# Side-chain edits in a nanobody designed against a thioredoxin family protein

Target, a thioredoxin family protein from a Gemmatimonadota bacterium: MKRAIELVYFEGCPHAIVARERVAEAMRSCGLQEEWTEWDLMDAKTPDWAKRFGSPTVLVDGEDVTGAGPGASAMACRADGAPSTSVIVKALVDW

Starting nanobody (VHH), numbered sequentially along the chain: QVQLVESGGGLVQPGRSLRLSCAASGYAISYYVMAWYRQAPGKQRELVASILVTGETMYADSVKGRFTISRDNGKNTVYLQMNSLKPEDTAVYYCNVVFRDYWGQGTQVTVSS

Predicted structure:
């Protein structure tokens, strides 16, 4: 069973680097290849649905691992920062 | 061929302990997240415990402090130590290789006075 993992971000958000590191760490602890899709909010090619999220947002099978819905922090650098590695792992293992 | 064979279930009184085993063949369990699920009659299957590649463990709130997942990579076996058993723990328990969707046949645990 494959999980679709996506990172929504923009350059200049200080939390984006932390989120990327934590996604990689979570995937390693699950024995998964460290491969995911990234969506740069400042890229014109990024689909409109991704622009409903803030930076950083980690999605597993299209769902924000924090449980927040789209639109709450759209196009913003999120005040809650990057999700913890533990939160990402729970989403990957489907807890 | 991949096989997972659960054992160790049975009928026990509340407050007693059981240890479930899941013997795996065809895969080295050290490379995978391993999990125990349970399904009680008329209920959806629920995740009980998991052990990550790193050895980190996670538990359902209903079993924290009572159940312990562990593994022995040399024996290619995963365990579930179930202490302080309650009637609500009654279920068929299944071993699973997470992300590969391999399941064992299940072992029945019945907790009844």
């Amino acid at each position: 069973m494959k999980r679709a993992i996506e990172l929504v971000y923009f350059e200049g958000c200080p939390h984006a680097i932390v989120a990327r590191e934590r996604v990689a760490e979570a995937m390693r602890s699950c024995g998964l290849q460290e491969e995911w899709t990234e969506w740069d909010l400042m890229d014109a090619k990024t689909p409109d649905w991704a622009k409903r999220f803030g930076s950083p947002t980690v999605l597993v099978d299209g769902e924000d691992v924090t449980g927040a819905g789209p639109g709450a922090s759209a196009m913003a650098c999120r005040a809650d920062g990057a999700p913890s590695t533990s939160v990402i792992v729970k989403a990957l293992v489907d807890w | 061929q991949v096989q997972l064979v659960e054992s160790g279930g049975g009928l026990v009184q509340p407050g007693r302990s059981l240890r479930l085993s899941c013997a795996a063949s065809g895969y080295a369990i050290s490379y995978y997240v391993m999990a125990w699920y349970r399904q009680a009659p008329g209920k959806q299957r629920e995740l009980v415990a998991s052990i990550l590649v790193t050895g980190e463990t996670m538990y359902a709130d209903s079993v924290k402090g009572r159940f312990t997942i562990s593994r022995d990579n040399g024996k290619n076996t995963v365990y579930l130590q179930m202490n302080s058993l309650k009637p609500e723990d009654t279920a068929v328990y299944y071993c699973n290789v997470v992300f590969r969707d391999y399941w064992g046949q299940g072992t029945q645990v019945t907790v009844s006075s």

The site on the target comprised two helical segments, Arg28 to Cys30 and Val89 to Val93, and nearby loop residues including Met1, Arg3, Gly31, Leu32 and Trp95. In the starting design, the binder's Val33 (CDR1) and Phe99 (CDR3) lay against the target's Cys30 and Val93. Binder residues Leu52, Val53 and Thr54 (CDR2) covered the target's Ser29, while Leu47 (framework), Ser50 and Met58 (both CDR2) gathered around its Trp95.

All structures and effects described here came from computational prediction, and none was confirmed by experiment. Each design was built on and compared with the best one up to that point, called the reference.

## Design 1: Y31K and Y59V

The binder's Tyr31 (CDR1) only grazed the target's Gly31, and its Tyr59 (CDR2) only grazed Trp95. With both replaced, the design was predicted to bind better and became the reference. Lys31 and Val59 were just as peripheral, so the contacts did not explain the gain, and neither edit could be credited alone.

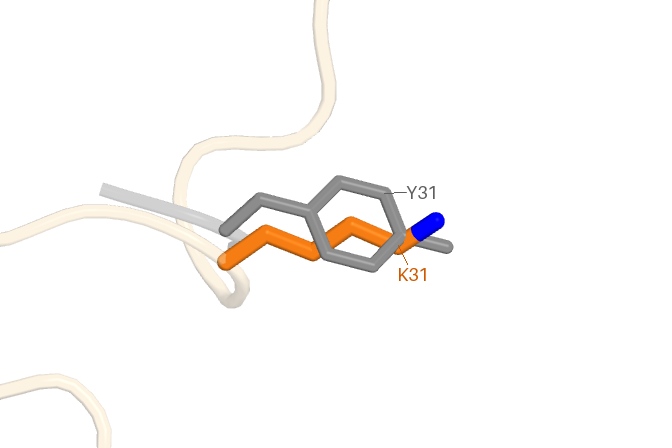
The Y31K edit, with no target residue close enough to draw; close-ups show the old side chain in gray, the new one in orange and target residues in blue. Dashes in these pictures mark polar contacts in a single prediction; only those that persist from model to model count as bonds in the text.

## Design 2: V59P and V98N

The binder's Val59 made marginal contact with the target's Trp95, and Val98 (CDR3) rested against Val93. The modelled interface deteriorated sharply, and both edits were dropped. The binder could not be placed with confidence. Proline may have distorted the backbone, or polar asparagine may have suited the hydrophobic Val93 poorly.

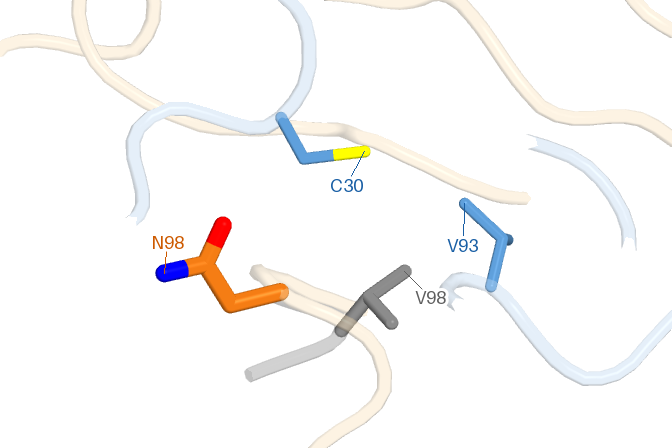
V98N laid onto the earlier design's pose, with target Cys30 and Val93.

## Design 3: M58V

The binder's Met58 reached across the target's Val89, Lys90 and Trp95. With valine there, predicted affinity was much lower, and the reference stood. Val58 kept only Lys90 and the pose shifted, costing the binder its Val33 contact with Val93, its Leu47 contact with Trp95 and its Ser50 hydrogen bond to Trp95. A short, branched side chain probably could not span the surface that methionine covered.

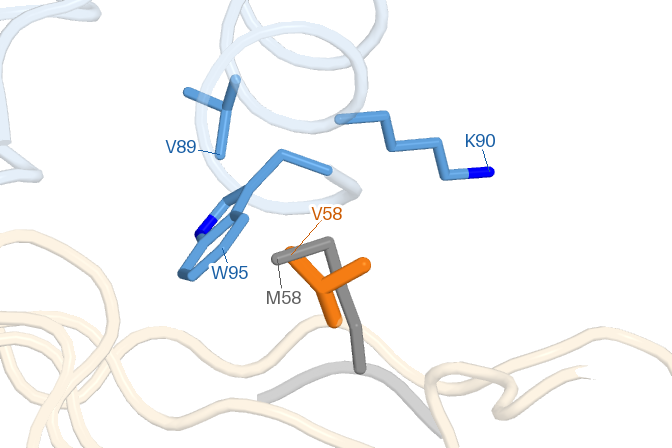
M58V with target Val89, Lys90 and Trp95.

## Design 4: L52Y

Leu52, in the binder's CDR2, sat against the target's Ser29 and Val89. The tyrosine design was far inferior by the score and was discarded. It yielded no reliable pose, perhaps because a bulky, rigid ring did not fit where leucine lay between the two helices.

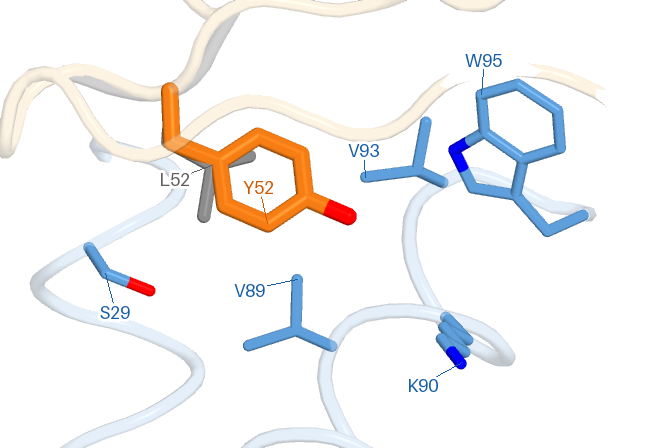
L52Y laid onto the earlier design's pose, with target Ser29, Val89, Lys90, Val93 and Trp95.

## Design 5: F99M

The binder's Phe99 formed a backbone hydrogen bond with the target's Met1, and its ring lay among Cys30, Leu32, Leu92 and Val93. The methionine design was predicted to bind worse and was not kept. Met99 retained only Cys30 and Leu32, and the binder's Ser50 no longer packed against Trp95. A slender chain apparently filled this hydrophobic pocket less completely than a flat ring.

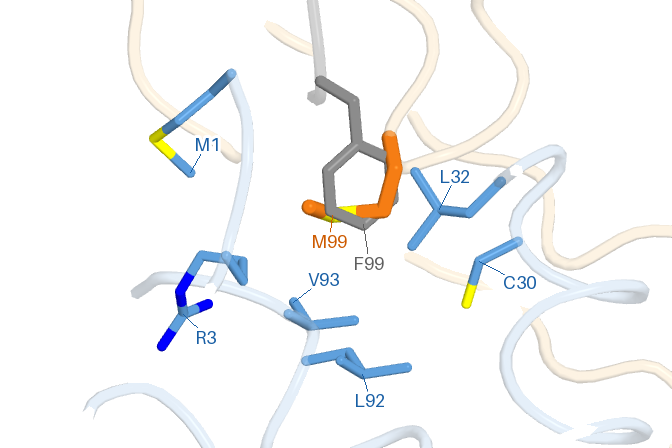
F99M with target Met1, Arg3, Cys30, Leu32, Leu92 and Val93.

## Design 6: V33I

The binder's Val33 nestled against the target's Cys30 and Val93. Isoleucine, larger by one methylene group, gave much lower predicted affinity and was rejected. No dependable pose emerged, which suggested that this position had little room to spare.

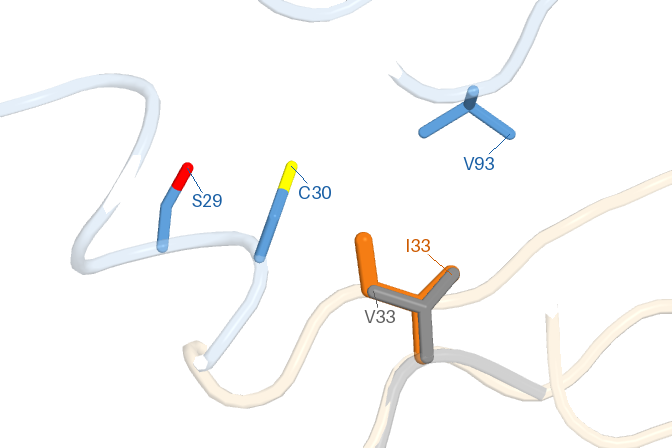
V33I laid onto the earlier design's pose, with target Ser29, Cys30 and Val93.

## Design 7: R100E

Arg100, in the binder's CDR3, only brushed the target's Met1. When its charge was reversed, the modelled interface improved, and this design became the reference. Glu100 touched Met1 just as lightly, so direct contacts did not account for the result. A negative charge may have better suited the target's positively charged start, which includes Lys2 and Arg3.

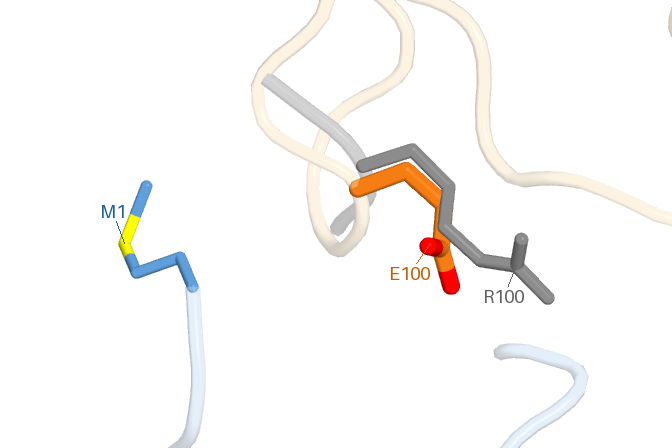
R100E with target Met1.

## Design 8: M58D

In the new reference, the binder's Met58 lay against the target's Lys90 and Trp95. The aspartate design was inferior by the score, so methionine stayed. Asp58 touched Trp95 and hydrogen-bonded to it, but lost Lys90, and the pose moved. The binder's Tyr32 and Val33 gained contact with Ser29, including a backbone hydrogen bond from Val33, while Val33 left Val93 and Ser50 lost its hold on Trp95. The new polar bonds seemingly did not make up for the loss of methionine's long, nonpolar chain.

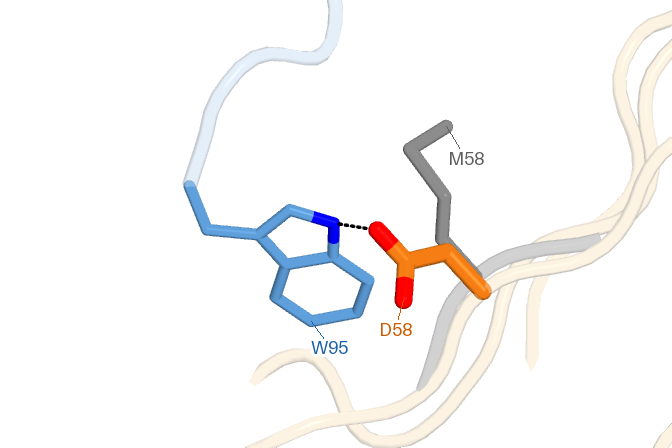
M58D with target Trp95, the old binder laid onto the new pose.

## Design 9: F99L

The binder's Phe99 now touched the target's Arg3 as well as Cys30, Leu32, Leu92 and Val93, and still bonded to the Met1 backbone. With leucine, the design was predicted to bind far worse and was set aside. Leu99 kept the backbone bond but packed only against Leu32, and the binder's Ser50 lost its hydrogen bond to Trp95. Hydrophobicity without the ring's size and shape appeared insufficient.

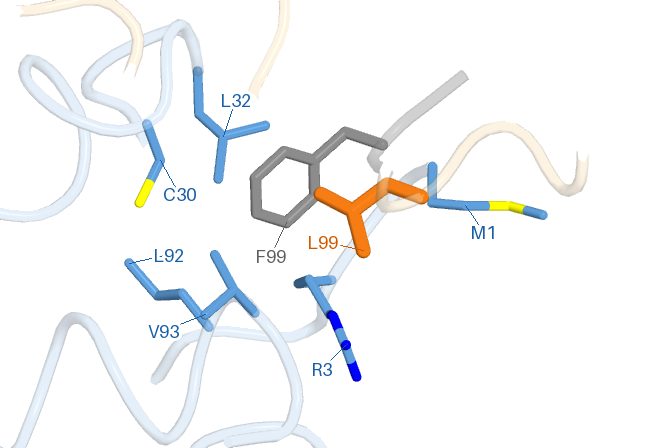
F99L with target Met1, Arg3, Cys30, Leu32, Leu92 and Val93.

## Design 10: F99Y

This edit added a hydroxyl to the binder's Phe99 ring, in the pocket running from the target's Arg3 to Val93. The modelled interface deteriorated greatly, and phenylalanine was retained. Tyr99 still contacted Arg3, Cys30, Leu32 and Leu92 but lost Val93 and the Met1 backbone bond, while the binder's Ala60 gained contact with Trp95. The mostly nonpolar pocket probably could not take the hydroxyl without displacing the residue.

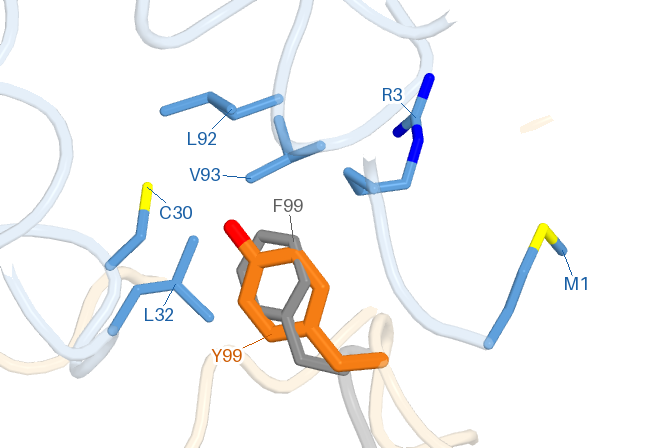
F99Y with target Met1, Arg3, Cys30, Leu32, Leu92 and Val93.

## Design 11: V33I

Isoleucine again replaced the binder's Val33, against the target's Cys30 and Val93, this time with Glu100 present. The design was far inferior by the score and was not adopted. As before, the pose was uncertain, consistent with crowding at this position.

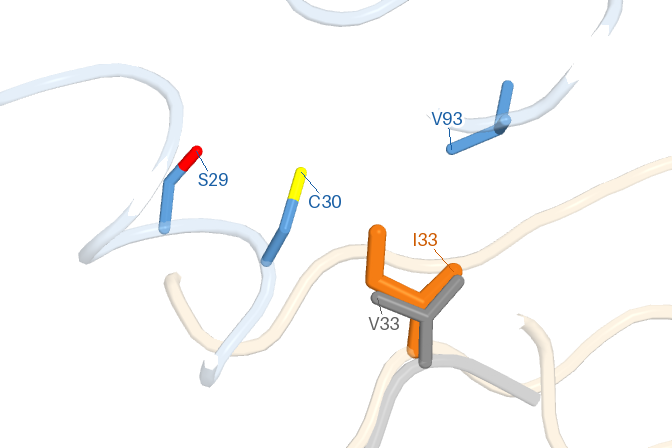
V33I with target Ser29, Cys30 and Val93.

## Design 12: V53I and M58R

The binder's Val53 hydrogen-bonded backbone to backbone with the target's Ser29 and touched Cys30, while Met58 covered Lys90 and Trp95. Predicted affinity was much lower with the paired edits, and neither was kept. Ile53 preserved the bond and spread over Ser29, Cys30 and Gly31, but Arg58 found no stable partner. The binder's Val33 also lost Val93, and Ser50 lost Trp95. These losses resembled those of the other Met58 replacements, pointing to arginine, possibly repelled by Lys90, although its effect was not isolated.

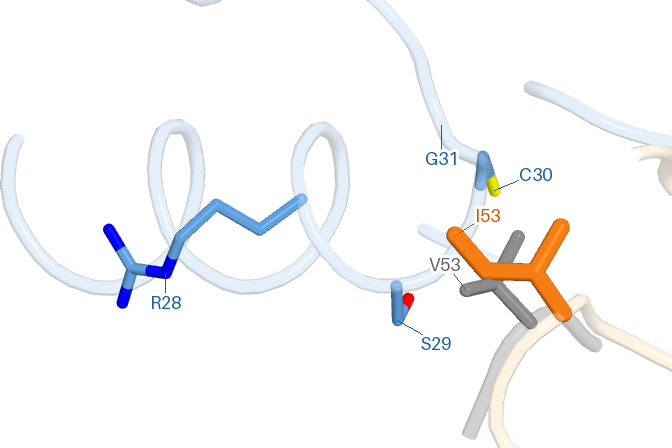
V53I with target Arg28, Ser29, Cys30 and Gly31.

## Design 13: F99M

Methionine was retested in place of the binder's Phe99, which in this reference spanned the target's Arg3, Cys30, Leu32, Leu92 and Val93. The design was predicted to bind much worse, leaving the reference unchanged. Met99 held the Met1 backbone bond this time but again packed only against Cys30 and Leu32, and the binder's Ser50 lost both its bond and its packing with Trp95. The backbone bond evidently could not compensate for an underfilled pocket.

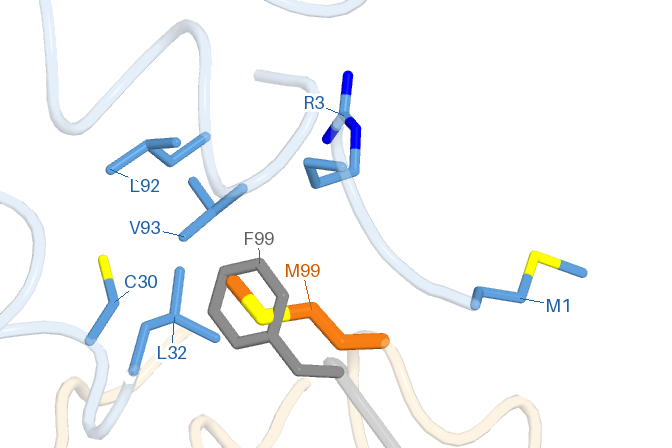
F99M with target Met1, Arg3, Cys30, Leu32, Leu92 and Val93.

## Design 14: V59L and F99V

The binder's Val59 lay at the fringe of the target's Trp95, and Phe99 occupied the pocket around Leu32 and Leu92. The modelled interface deteriorated severely, and both edits were discarded. Leu59 remained marginal, and the binder's Ala60 picked up Trp95. Val99 kept the Met1 backbone bond but reached only Leu32, making the smaller side chain at 99 the likelier cause.

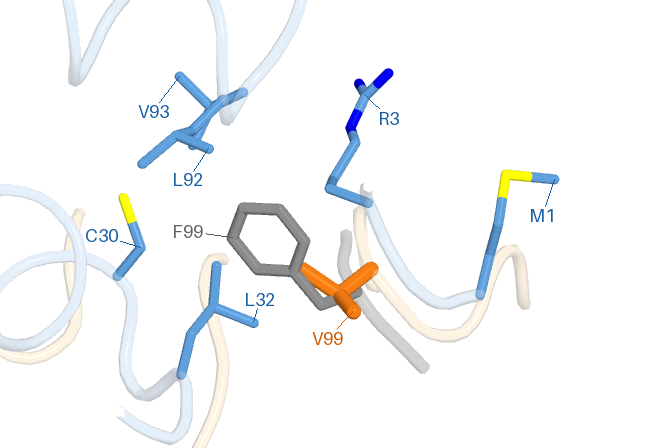
F99V with target Met1, Arg3, Cys30, Leu32, Leu92 and Val93.

## Design 15: Y32G

Tyr32, in the binder's CDR1, had no consistent contact with the target. With its side chain removed, the design was superior by the score and became the reference. Gly32 made only slight contact with the target's Cys30, too little to explain the gain. Glycine's small size and flexibility may have helped the loop settle around neighbouring Val33.

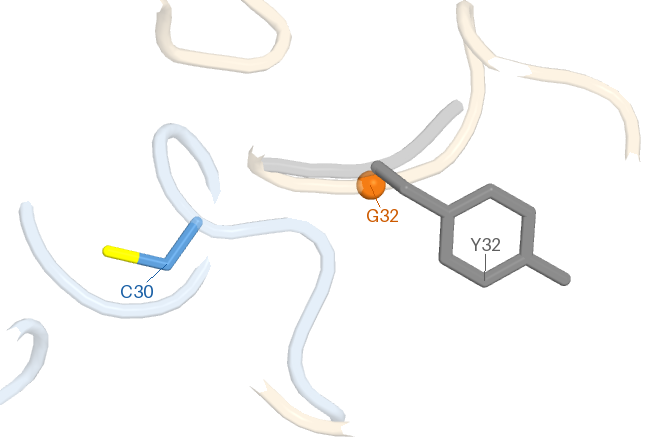
Y32G with target Cys30.

## Design 16: V33I and D101P

The binder's Val33 still lay against the target's Cys30 and Val93, and Asp101 (CDR3) only skimmed Met1. Predicted affinity fell steeply, and neither edit was carried forward. The complex could not be modelled with confidence. Isoleucine alone had behaved this way before, so the effect of proline remained unknown.

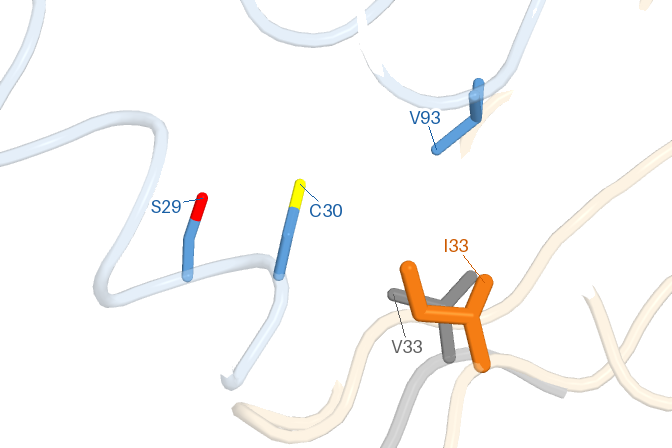
V33I with target Ser29, Cys30 and Val93.

## Design 17: V33A

This edit shortened the binder's Val33 where it met the target's Cys30 and Val93. The design was predicted to bind worse, and valine stayed. Ala33 lost Val93 and scarcely reached Cys30, and the binder's Val53 also lost Cys30. Together with the isoleucine designs, this suggested a space closely matched to valine.

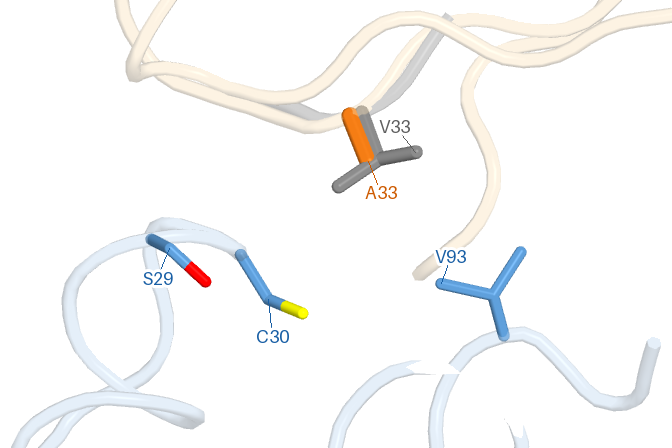
V33A with target Ser29, Cys30 and Val93.

## Design 18: V59I and F99Q

The binder's Val59 made only glancing contact with the target's Trp95, whereas Phe99 filled the hydrophobic pocket and bonded to Met1. The design was far inferior by the score and was rejected. Ile59 stayed peripheral. Gln99 lost the pocket and the backbone bond, touching only Met1, and the binder's Ser50 lost its hold on Trp95. A polar amide was probably a poor match for the pocket, though the two edits were not separated.

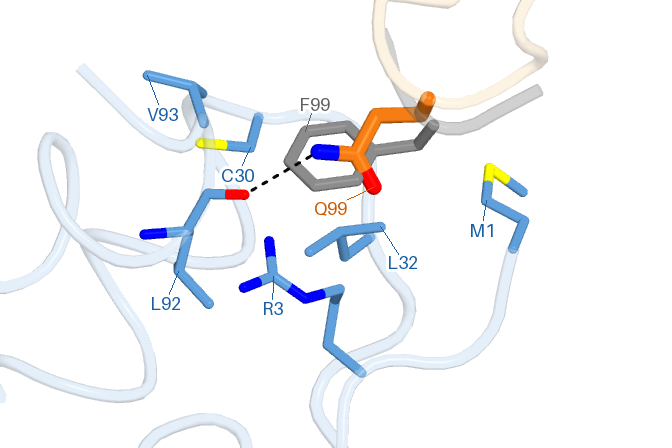
F99Q with target Met1, Arg3, Cys30, Leu32, Leu92 and Val93.

## Final design

The best design overall was design 15, carrying Y31K, Y32G, Y59V and R100E: QVQLVESGGGLVQPGRSLRLSCAASGYAISKGVMAWYRQAPGKQRELVASILVTGETMVADSVKGRFTISRDNGKNTVYLQMNSLKPEDTAVYYCNVVFEDYWGQGTQVTVSS

It was predicted to bind far better than the starting nanobody, with a confidently modelled interface.

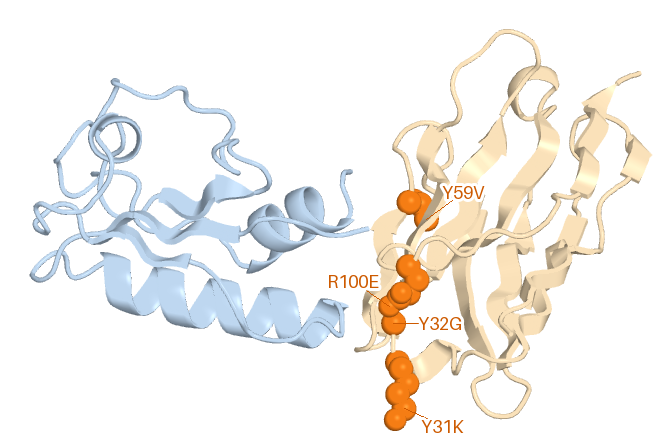
The final complex, with the target in pale blue, the binder in pale orange and side chains that differ from the start as orange spheres.

## What the predictions favored at this site

The predictions favored a closely fitted hydrophobic core. The binder needed phenylalanine at 99, filling the target pocket of Arg3, Cys30, Leu32, Leu92 and Val93 and bonding to the Met1 backbone. Valine suited position 33, against Cys30 and Val93, and long, uncharged methionine suited 58, across Lys90 and Trp95. Leucine was preferred to tyrosine at 52, between Ser29 and Val89.

Supporting these were the binder's Val98 against Val93, Val53 and Thr54 at Ser29, and Leu47 and Ser50 at Trp95. Their individual roles were not isolated, but the Ser50 hydrogen bond to Trp95 disappeared in many of the inferior designs.

The predictions argued against smaller or more polar residues at 99, even tyrosine, against isoleucine or alanine at 33, and against short or charged residues at 58. All the gains came at the rim, from glycine at 32, glutamate at 100 and the pairing of Lys31 with Val59, while the core side chains stayed as they were.